Tuning a minibinder against ADP-ribosylation factor-like protein 1

The target is ADP-ribosylation factor-like protein 1, a small GTPase involved in membrane traffic at the Golgi.

Target sequence: MGGFFSSIFSSLFGTREMRILILGLDGAGKTTILYRLQVGEVVTTIPTIGFNVETVTYKNLKFQVWDLGGQTSIRPYWRCYYSNTDAVIYVVDSCDRDRIGISKSELVAMLEEEELRKAILVVFANKQDMEQAMTSSEMANSLGLPALKDRKWQIFKTSATKGTGLDEAMEWLVETLKSRQ

The binder, a helical protein of 94 residues, starts as: GEKERKKEVLIKYYEELLEILLKYRGKSDEESVLKLVDEAIEIQKKYRERYPKWANLLQDFGTALVKVYKIENGENLEEKAEEVYKEFLEEIDQ

The two are predicted to dock like this:
Amino acid sequence: MGGFFSSIFSSLFGTREMRILILGLDGAGKTTILYRLQVGEVVTTIPTIGFNVETVTYKNLKFQVWDLGGQTSIRPYWRCYYSNTDAVIYVVDSCDRDRIGISKSELVAMLEEEELRKAILVVFANKQDMEQAMTSSEMANSLGLPALKDRKWQIFKTSATKGTGLDEAMEWLVETLKSRQ
Amino acid sequence: GEKERKKEVLIKYYEELLEILLKYRGKSDEESVLKLVDEAIEIQKKYRERYPKWANLLQDFGTALVKVYKIENGENLEEKAEEVYKEFLEEIDQ
């Protein structure tokens, strides 16, 4: 079961090292997405105490994943991971209307960090296979995406459990990263 | 070779980062942690700009050391930081 997405990522191989964060609230589907990418073995880097960061390294690409929210005392440490980041995949549960405001607040706070000013933003409106899912337009408005300035961004409908939408989203991400070289 | 060069760079980088961690030792208030992180990020950027082909190694090591401070910022800070440093040296050898 090799790198299913490796053909999509292949145009980035041989370039400089690239770092991609996969972020969002707990339960949004980040870990399932990471496994669906099948680009390498998931390892927690050392040390693992505090907040957990799951990492996949594949050729010159590094994916790092953690839950947003939680204790305010750990948030200053997140900035170390923001530095040198090329793209953020922001995963949101399209059915979680109760926490969409929290997802917006976390997104806004993250994007105001200096270390992320130049990062590409890709939003996964995840769990779109469910009947109660918000539309991508509703999600974009609830997250404040149309108001973003000087930020390259896109939103995609995804279902990590069914594997739909991920190829389109990753193709856009790769093409966008490639064009910024 | 390249492994030896990576190790030479890593030890210098470690020494600069450790100096920052020790400067703040024992402090857990938000202001002190923000300053520690600011200073650590500046050292990380300096090394990534100087050695761009190793940017991921340098980023990973820098974040691991700052994370050590979160776990242990007191009397055992230097010991825990050295454990992380030795682990990264071993990864370079592989």
């Amino acid at each position: 079961m090799g790198g299913f997405f490796s053909s999509i990522f292949s145009s980035l191989f041989g370039t400089r090292e690239m770092r991609i964060l996969i972020l969002g609230l707990d339960g949004a589907g980040k870990t399932t997405i990471l496994y669906r990418l099948q680009v390498g073995e998931v390892v927690t880097t050392i040390p693992t105490i505090g907040f957990n960061v799951e990492t996949v390294t594949y050729k010159n690409l590094k994916f790092q994943v953690w839950d947003l929210g939680g204790q305010t005392s750990i948030r200053p440490y997140w900035r170390c991971y923001y530095s040198n980041t090329d793209a953020v995949i922001y995963v949101v549960d399209s059915c979680d209307r109760d926490r969409i405001g929290i997802s917006k607040s976390e997104l806004v706070a993250m994007l105001e960090e200096e270390e992320l000013r130049k990062a590409i933003l890709v939003v996964f409106a995840n769990k779109q296979d469910m009947e109660q899912a918000m539309t991508s337009s509703e999600m974009a408005n609830s997250l404040g995406l149309p108001a973003l300035k000087d930020r390259k961004w896109q939103i995609f409908k995804t279902s990590a459990t069914k594997g739909t939408g991920l190829d389109e989203a990753m193709e856009w991400l790769v093409e966008t990263l490639k064009s910024r070289q | 070779g390249e492994k030896e060069r990576k190790k030479e760079v890593l030890i210098k980088y470690y020494e600069e980062l450790l100096e920052i961690l020790l400067k703040y030792r024992g402090k857990s208030d938000e202001e002190s942690v923000l300053k520690l992180v600011d200073e650590a990020i500046e050292i990380q950027k300096k090394y990534r700009e100087r050695y761009p082909k190793w940017a991921n190694l340098l980023q990973d090591f820098g974040t691991a050391l700052v994370k050590v401070y979160k776990i242990e910022n007191g009397e055992n800070l230097e010991e825990k930081a050295e454990e992380v440093y030795k682990e990264f040296l071993e990864e370079i050898d592989q």

The site centers on a helical stretch of the target that carries Pro76, Tyr77, Arg79, Cys80 and Tyr81. Nearby strands supply Arg19 and Lys62, and loops add Glu17, Ser83, Asn84, Glu115 and the segment from Thr45 to Val53. The binder meets this surface with its second and third helices.

All structures and binding effects described here are model predictions, not experimental findings. Each candidate is made from the best design so far, called the template, and compared with it.

1. V33K replaces the binder's Val33, which rests against the target's Pro76 and Tyr77 from the second helix. The predicted effect is strongly negative, and no reliable complex emerges. These rings offer a largely nonpolar surface, so a lysine probably loses the snug fit of valine while bringing a charge that is costly to bury.

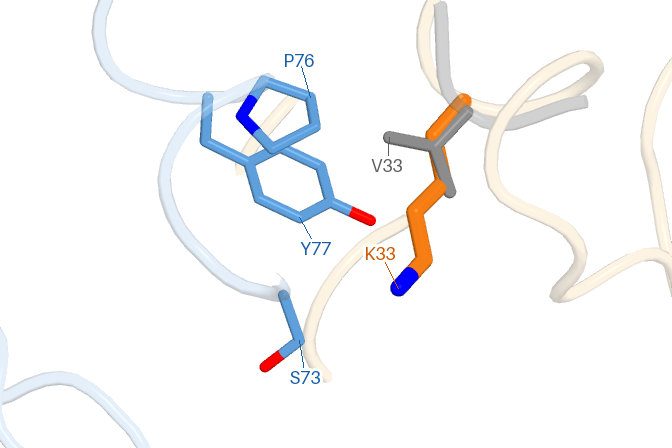
V33K beside the target's Ser73, Pro76 and Tyr77, with the old side chain in gray, the new one in orange and target residues in blue. Only one of the repeated predictions is pictured each time, with dashes for its possible hydrogen bonds; the description keeps to bonds found in a majority of the models.

2. A64S adds a hydroxyl to the binder's Ala64, a third-helix residue with no consistent target contact. The calculation favors this candidate, and it becomes the template. Ser64 makes no lasting contact either. Elsewhere, the binder's Ile41 reaches the target's Cys80, its Lys45 pairs with Glu115, and its Ile71 meets Ile46. Meanwhile the binder's Val37 leaves the target's Arg79, and its Lys67 leaves Thr48. A small shift in how the helices sit may be responsible, but the contacts give no direct explanation.

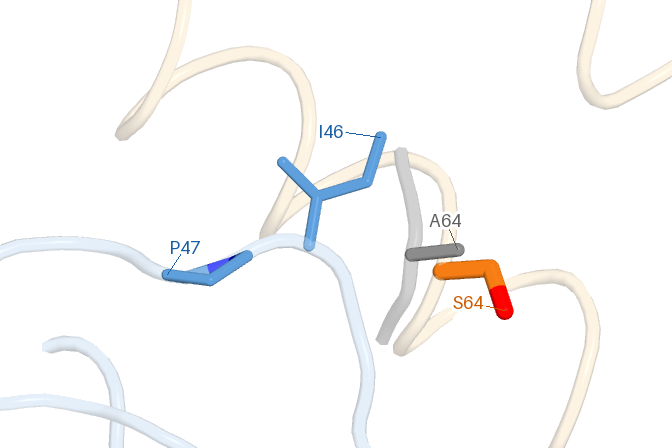
A64S with the target's Ile46 and Pro47.

3. D38M puts methionine in place of the binder's Asp38, which forms a salt bridge from the second helix to the target's Arg79. Predicted affinity decreases sharply, and the binder cannot be placed with certainty. Methionine is longer and uncharged, so it likely leaves the arginine without its partner while taking up more room.

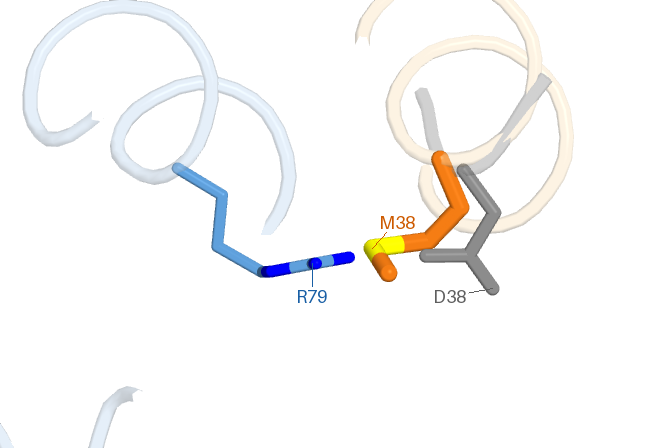
D38M laid onto the template's pose, next to the target's Arg79.

4. D38G removes the same binder side chain, the partner of the target's Arg79, altogether. This candidate is predicted to bind worse. Gly38 only grazes the arginine, and the binder's Lys67 loses a hydrogen bond to the backbone of the target's Phe51. Glycine also tends to weaken helices, but since both a larger and a smaller neutral residue fall short, the missing negative charge is the likely common cause.

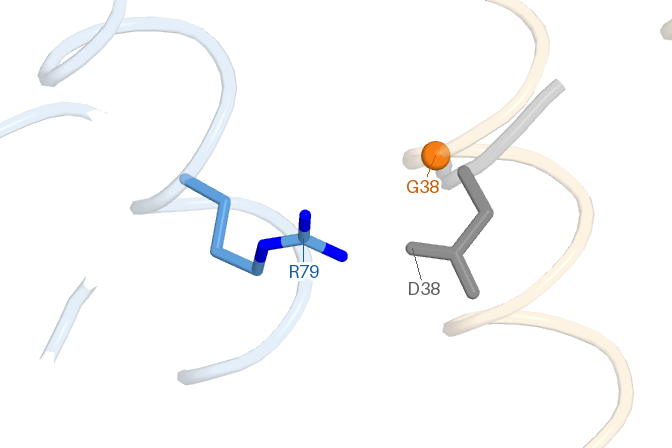
D38G and the target's Arg79.

5. D60Y changes the binder's Asp60, on the third helix, which makes salt bridges with the target's Arg19 and Lys62. The modelled interface deteriorates severely, leaving no trustworthy binding arrangement. A compact carboxylate suits this basic patch, whereas tyrosine cannot balance the charges and may be too bulky to fit.

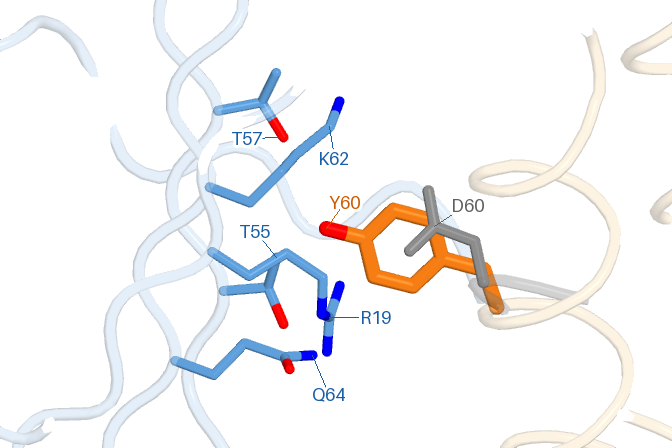
D60Y among the target's Arg19, Thr55, Thr57, Lys62 and Gln64.

6. I41H alters the binder's Ile41, which lies on the second helix against the target's Arg79, Cys80 and Glu115. The calculation heavily disfavors it and settles on no clear docking position. Although some of these neighbors are charged, their side chains also have hydrocarbon stems. A branched aliphatic residue probably covers those stems and the cysteine better than a flat, polar ring does.

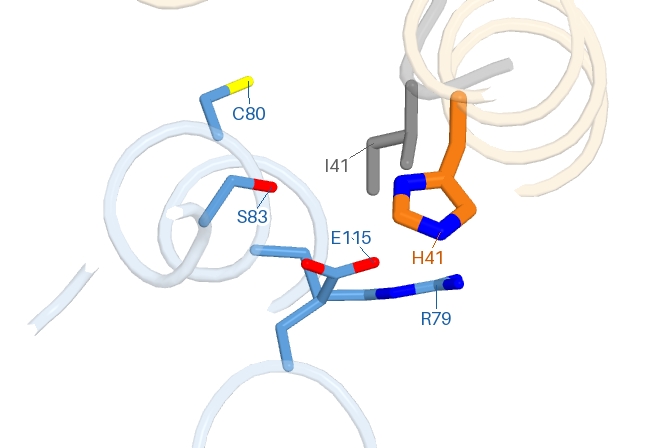
I41H with the target's Arg79, Cys80, Ser83 and Glu115.

7. T63W enlarges the binder's Thr63, which sits on the third helix and presses against the target's Cys80 and Tyr81. The candidate is predicted to bind much worse, with no dependable model of the complex. This position is near the middle of the interface, where an indole ring would plausibly hold the surfaces apart.

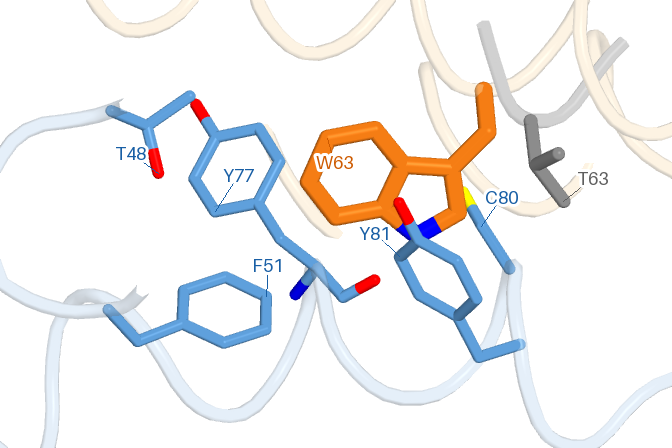
T63W amid the target's Thr48, Phe51, Tyr77, Cys80 and Tyr81.

8. Q59K swaps out the binder's Gln59. From the third helix, this residue contacts the target's Arg19, Ser83 and Asn84 and hydrogen-bonds to the backbone of Cys80 and Ser83. Predicted affinity decreases steeply, and the binder's placement becomes uncertain. Glutamine's amide can both donate and accept hydrogen bonds. Lysine probably cannot reproduce that geometry, and it brings a positive charge close to the target's Arg19.

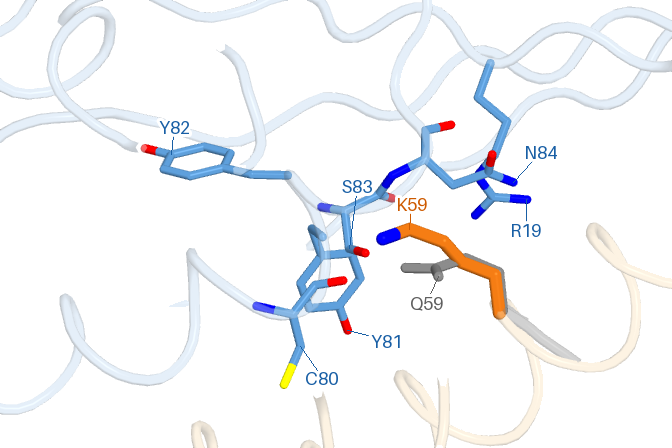
Q59K overlaid on the template's pose, with the target's Arg19 and Cys80 through Asn84.

9. E30W introduces tryptophan at the binder's Glu30, a second-helix residue that just brushes the target's Pro76. The predicted effect is negative and large, with no convincing bound structure. So light a contact does little to explain this. The ring may crowd the edge of the site, or the helix may benefit from the glutamate's charge.

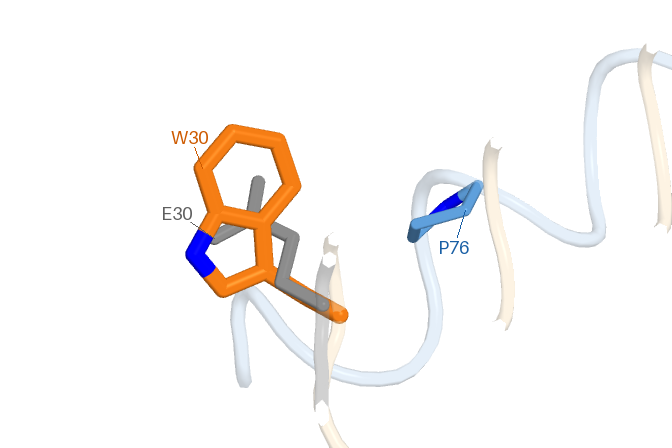
E30W superimposed on the template's pose, near the target's Pro76.

10. T63V exchanges the hydroxyl of the binder's Thr63 for a methyl group, beside the target's Cys80 and Tyr81. The modelled interface deteriorates. Val63 keeps both neighbors, but contacts disappear elsewhere: the binder's Lys45 no longer pairs with the target's Glu115, its Asn56 leaves Arg19, and its Lys67 loses the bond to the Phe51 backbone. Taken with T63W, this suggests that both small size and some polarity matter, although no specific partner for the hydroxyl is apparent.

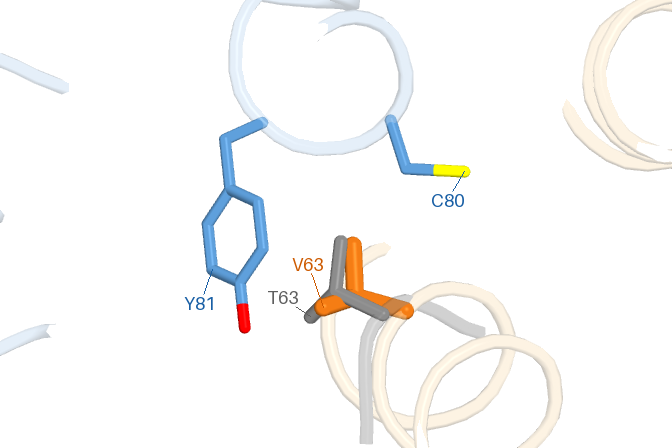
T63V against the target's Cys80 and Tyr81.

11. A55S modifies the binder's Ala55, a third-helix residue in faint contact with the target's Asn84. Predicted affinity is essentially unchanged, so the template keeps alanine. Ser55 does hydrogen-bond to Asn84, and the binder's Lys70 gains contact with the target's Ile74. A new hydrogen bond at the rim may merely replace one with water, bringing little net benefit.

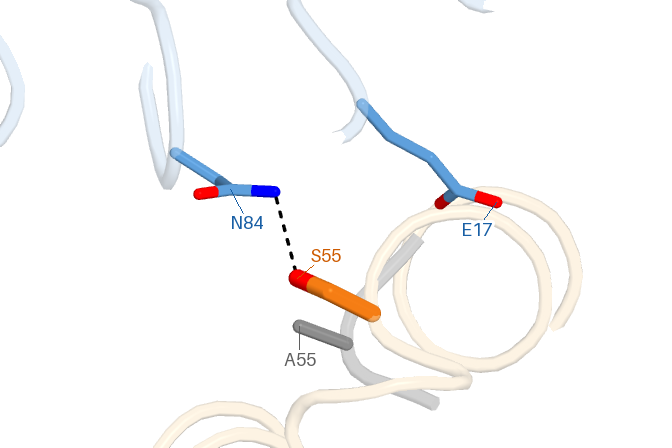
A55S near the target's Glu17 and Asn84.

12. Q59Y places an aromatic ring at the binder's Gln59, the residue bonded to the backbone of the target's Cys80 and Ser83. The calculation disfavors the mutation. Tyr59 lies against the target's Arg19 and Tyr81 and hydrogen-bonds to Gln64 and the Tyr81 backbone, but the original backbone bonds are gone. The binder's Asn56 and Asp60 also lose close packing with the target's Arg19 and Lys62, respectively. As with lysine, the likely problem is that the replacement cannot match the amide's fit.

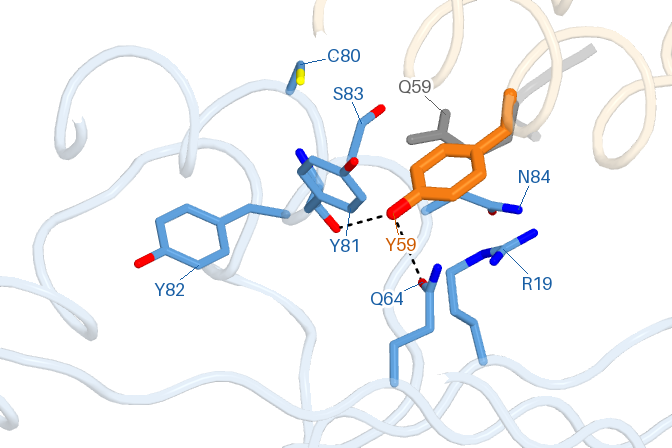
Q59Y with the target's Arg19, Gln64 and Cys80 through Asn84.

13. V66F increases the size of the binder's Val66, which nestles against the target's Tyr77 and Cys80 from the third helix. This candidate is predicted to bind far worse and yields no reliable pose. Both side chains are hydrophobic, so shape is the probable issue: valine seems to fill the available space already.

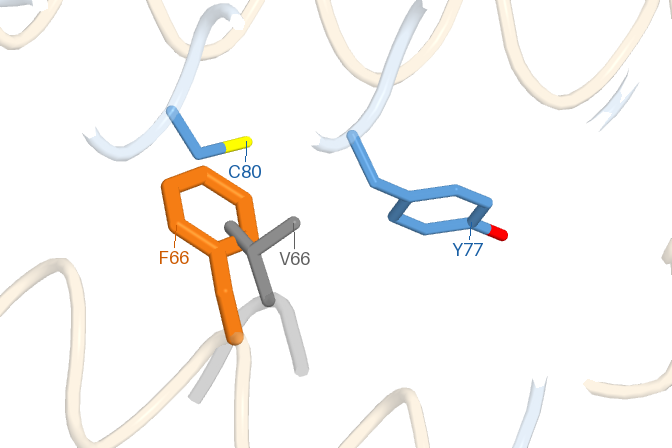
V66F beside the target's Tyr77 and Cys80.

14. L34E+K70I changes both contacting helices. On the second, the binder's Leu34 touches the target's Pro76, and on the third, its Lys70 lies along Thr48 and Tyr77. The predicted effect is positive, and both mutations enter the template. Glu34 forms a salt bridge with the target's Arg79, while Ile70 fits against Phe51 and Tyr77. The binder's Val37 gains contact with the target's Tyr77 and Arg79, and the backbone of its Thr63 bonds to Tyr81. The contacts from the binder's Lys45 to Glu115 and from its Ile71 to Ile46 are lost. An acid near an arginine and a hydrophobic residue among aromatic rings are both plausible gains, but neither mutation is tested alone, so the credit cannot be divided.

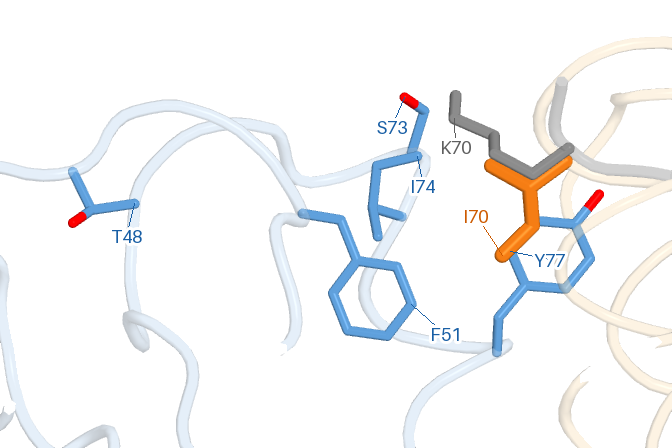
K70I with the target's Thr48, Phe51, Ser73, Ile74 and Tyr77.

15. K67R substitutes arginine for the binder's Lys67, a third-helix residue that now only skims the target's Phe51, Val53 and Tyr81. The modelled interface improves, and the mutation is kept. Arg67 lies against the target's Thr45 and hydrogen-bonds to it, as well as to the backbone of Ile46 and Phe51. The backbone bond from the binder's Thr63 to the target's Tyr81 disappears. Since the charge is unchanged, the gain probably comes from the broad guanidinium group, which can bridge parts of the loop that a lysine amine cannot engage at once.

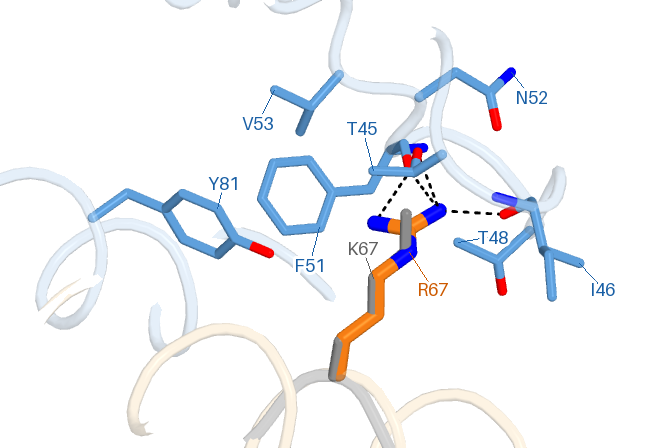
K67R with the target's Thr45, Ile46, Thr48, Phe51, Asn52, Val53 and Tyr81.

The best design carries L34E+A64S+K67R+K70I. It is predicted to bind far better than the starting design, and its interface is modelled with confidence. The salt bridge from the binder's Glu34 is not among its main contacts, so that pairing remains uncertain.

Final sequence: GEKERKKEVLIKYYEELLEILLKYRGKSDEESVEKLVDEAIEIQKKYRERYPKWANLLQDFGTSLVRVYIIENGENLEEKAEEVYKEFLEEIDQ

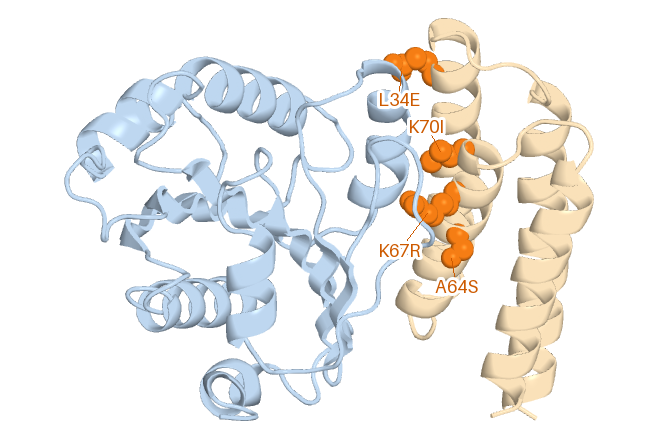
The final complex, with the target in pale blue, the binder in pale orange and the side chains that differ from the start as orange spheres.

For this target, the predictions favor a close-fitting aliphatic core over Pro76, Tyr77 and Cys80, supplied by the binder's Val33, Val37, Ile41 and Val66. Isoleucine at binder position 70 extends that core toward the target's Phe51 and Ile74, though its benefit is seen only together with L34E. The small, polar Thr63 of the binder suits the space beside the target's Cys80 and Tyr81.

Around the core, the predictions favor acids at binder positions 38 and 60, facing the target's Arg79 and its Arg19 and Lys62, respectively. They favor glutamine at 59 for the target's backbone at Cys80 and Ser83, and arginine at 67 for the loop from Thr45 to Phe51. Serine is preferred to alanine at 64, for reasons that remain unclear. The changes to avoid are bulky rings at binder positions 30, 63 and 66, charged or polar replacements at 33 and 41, and any loss of the acids at 38 and 60 or the amide at 59.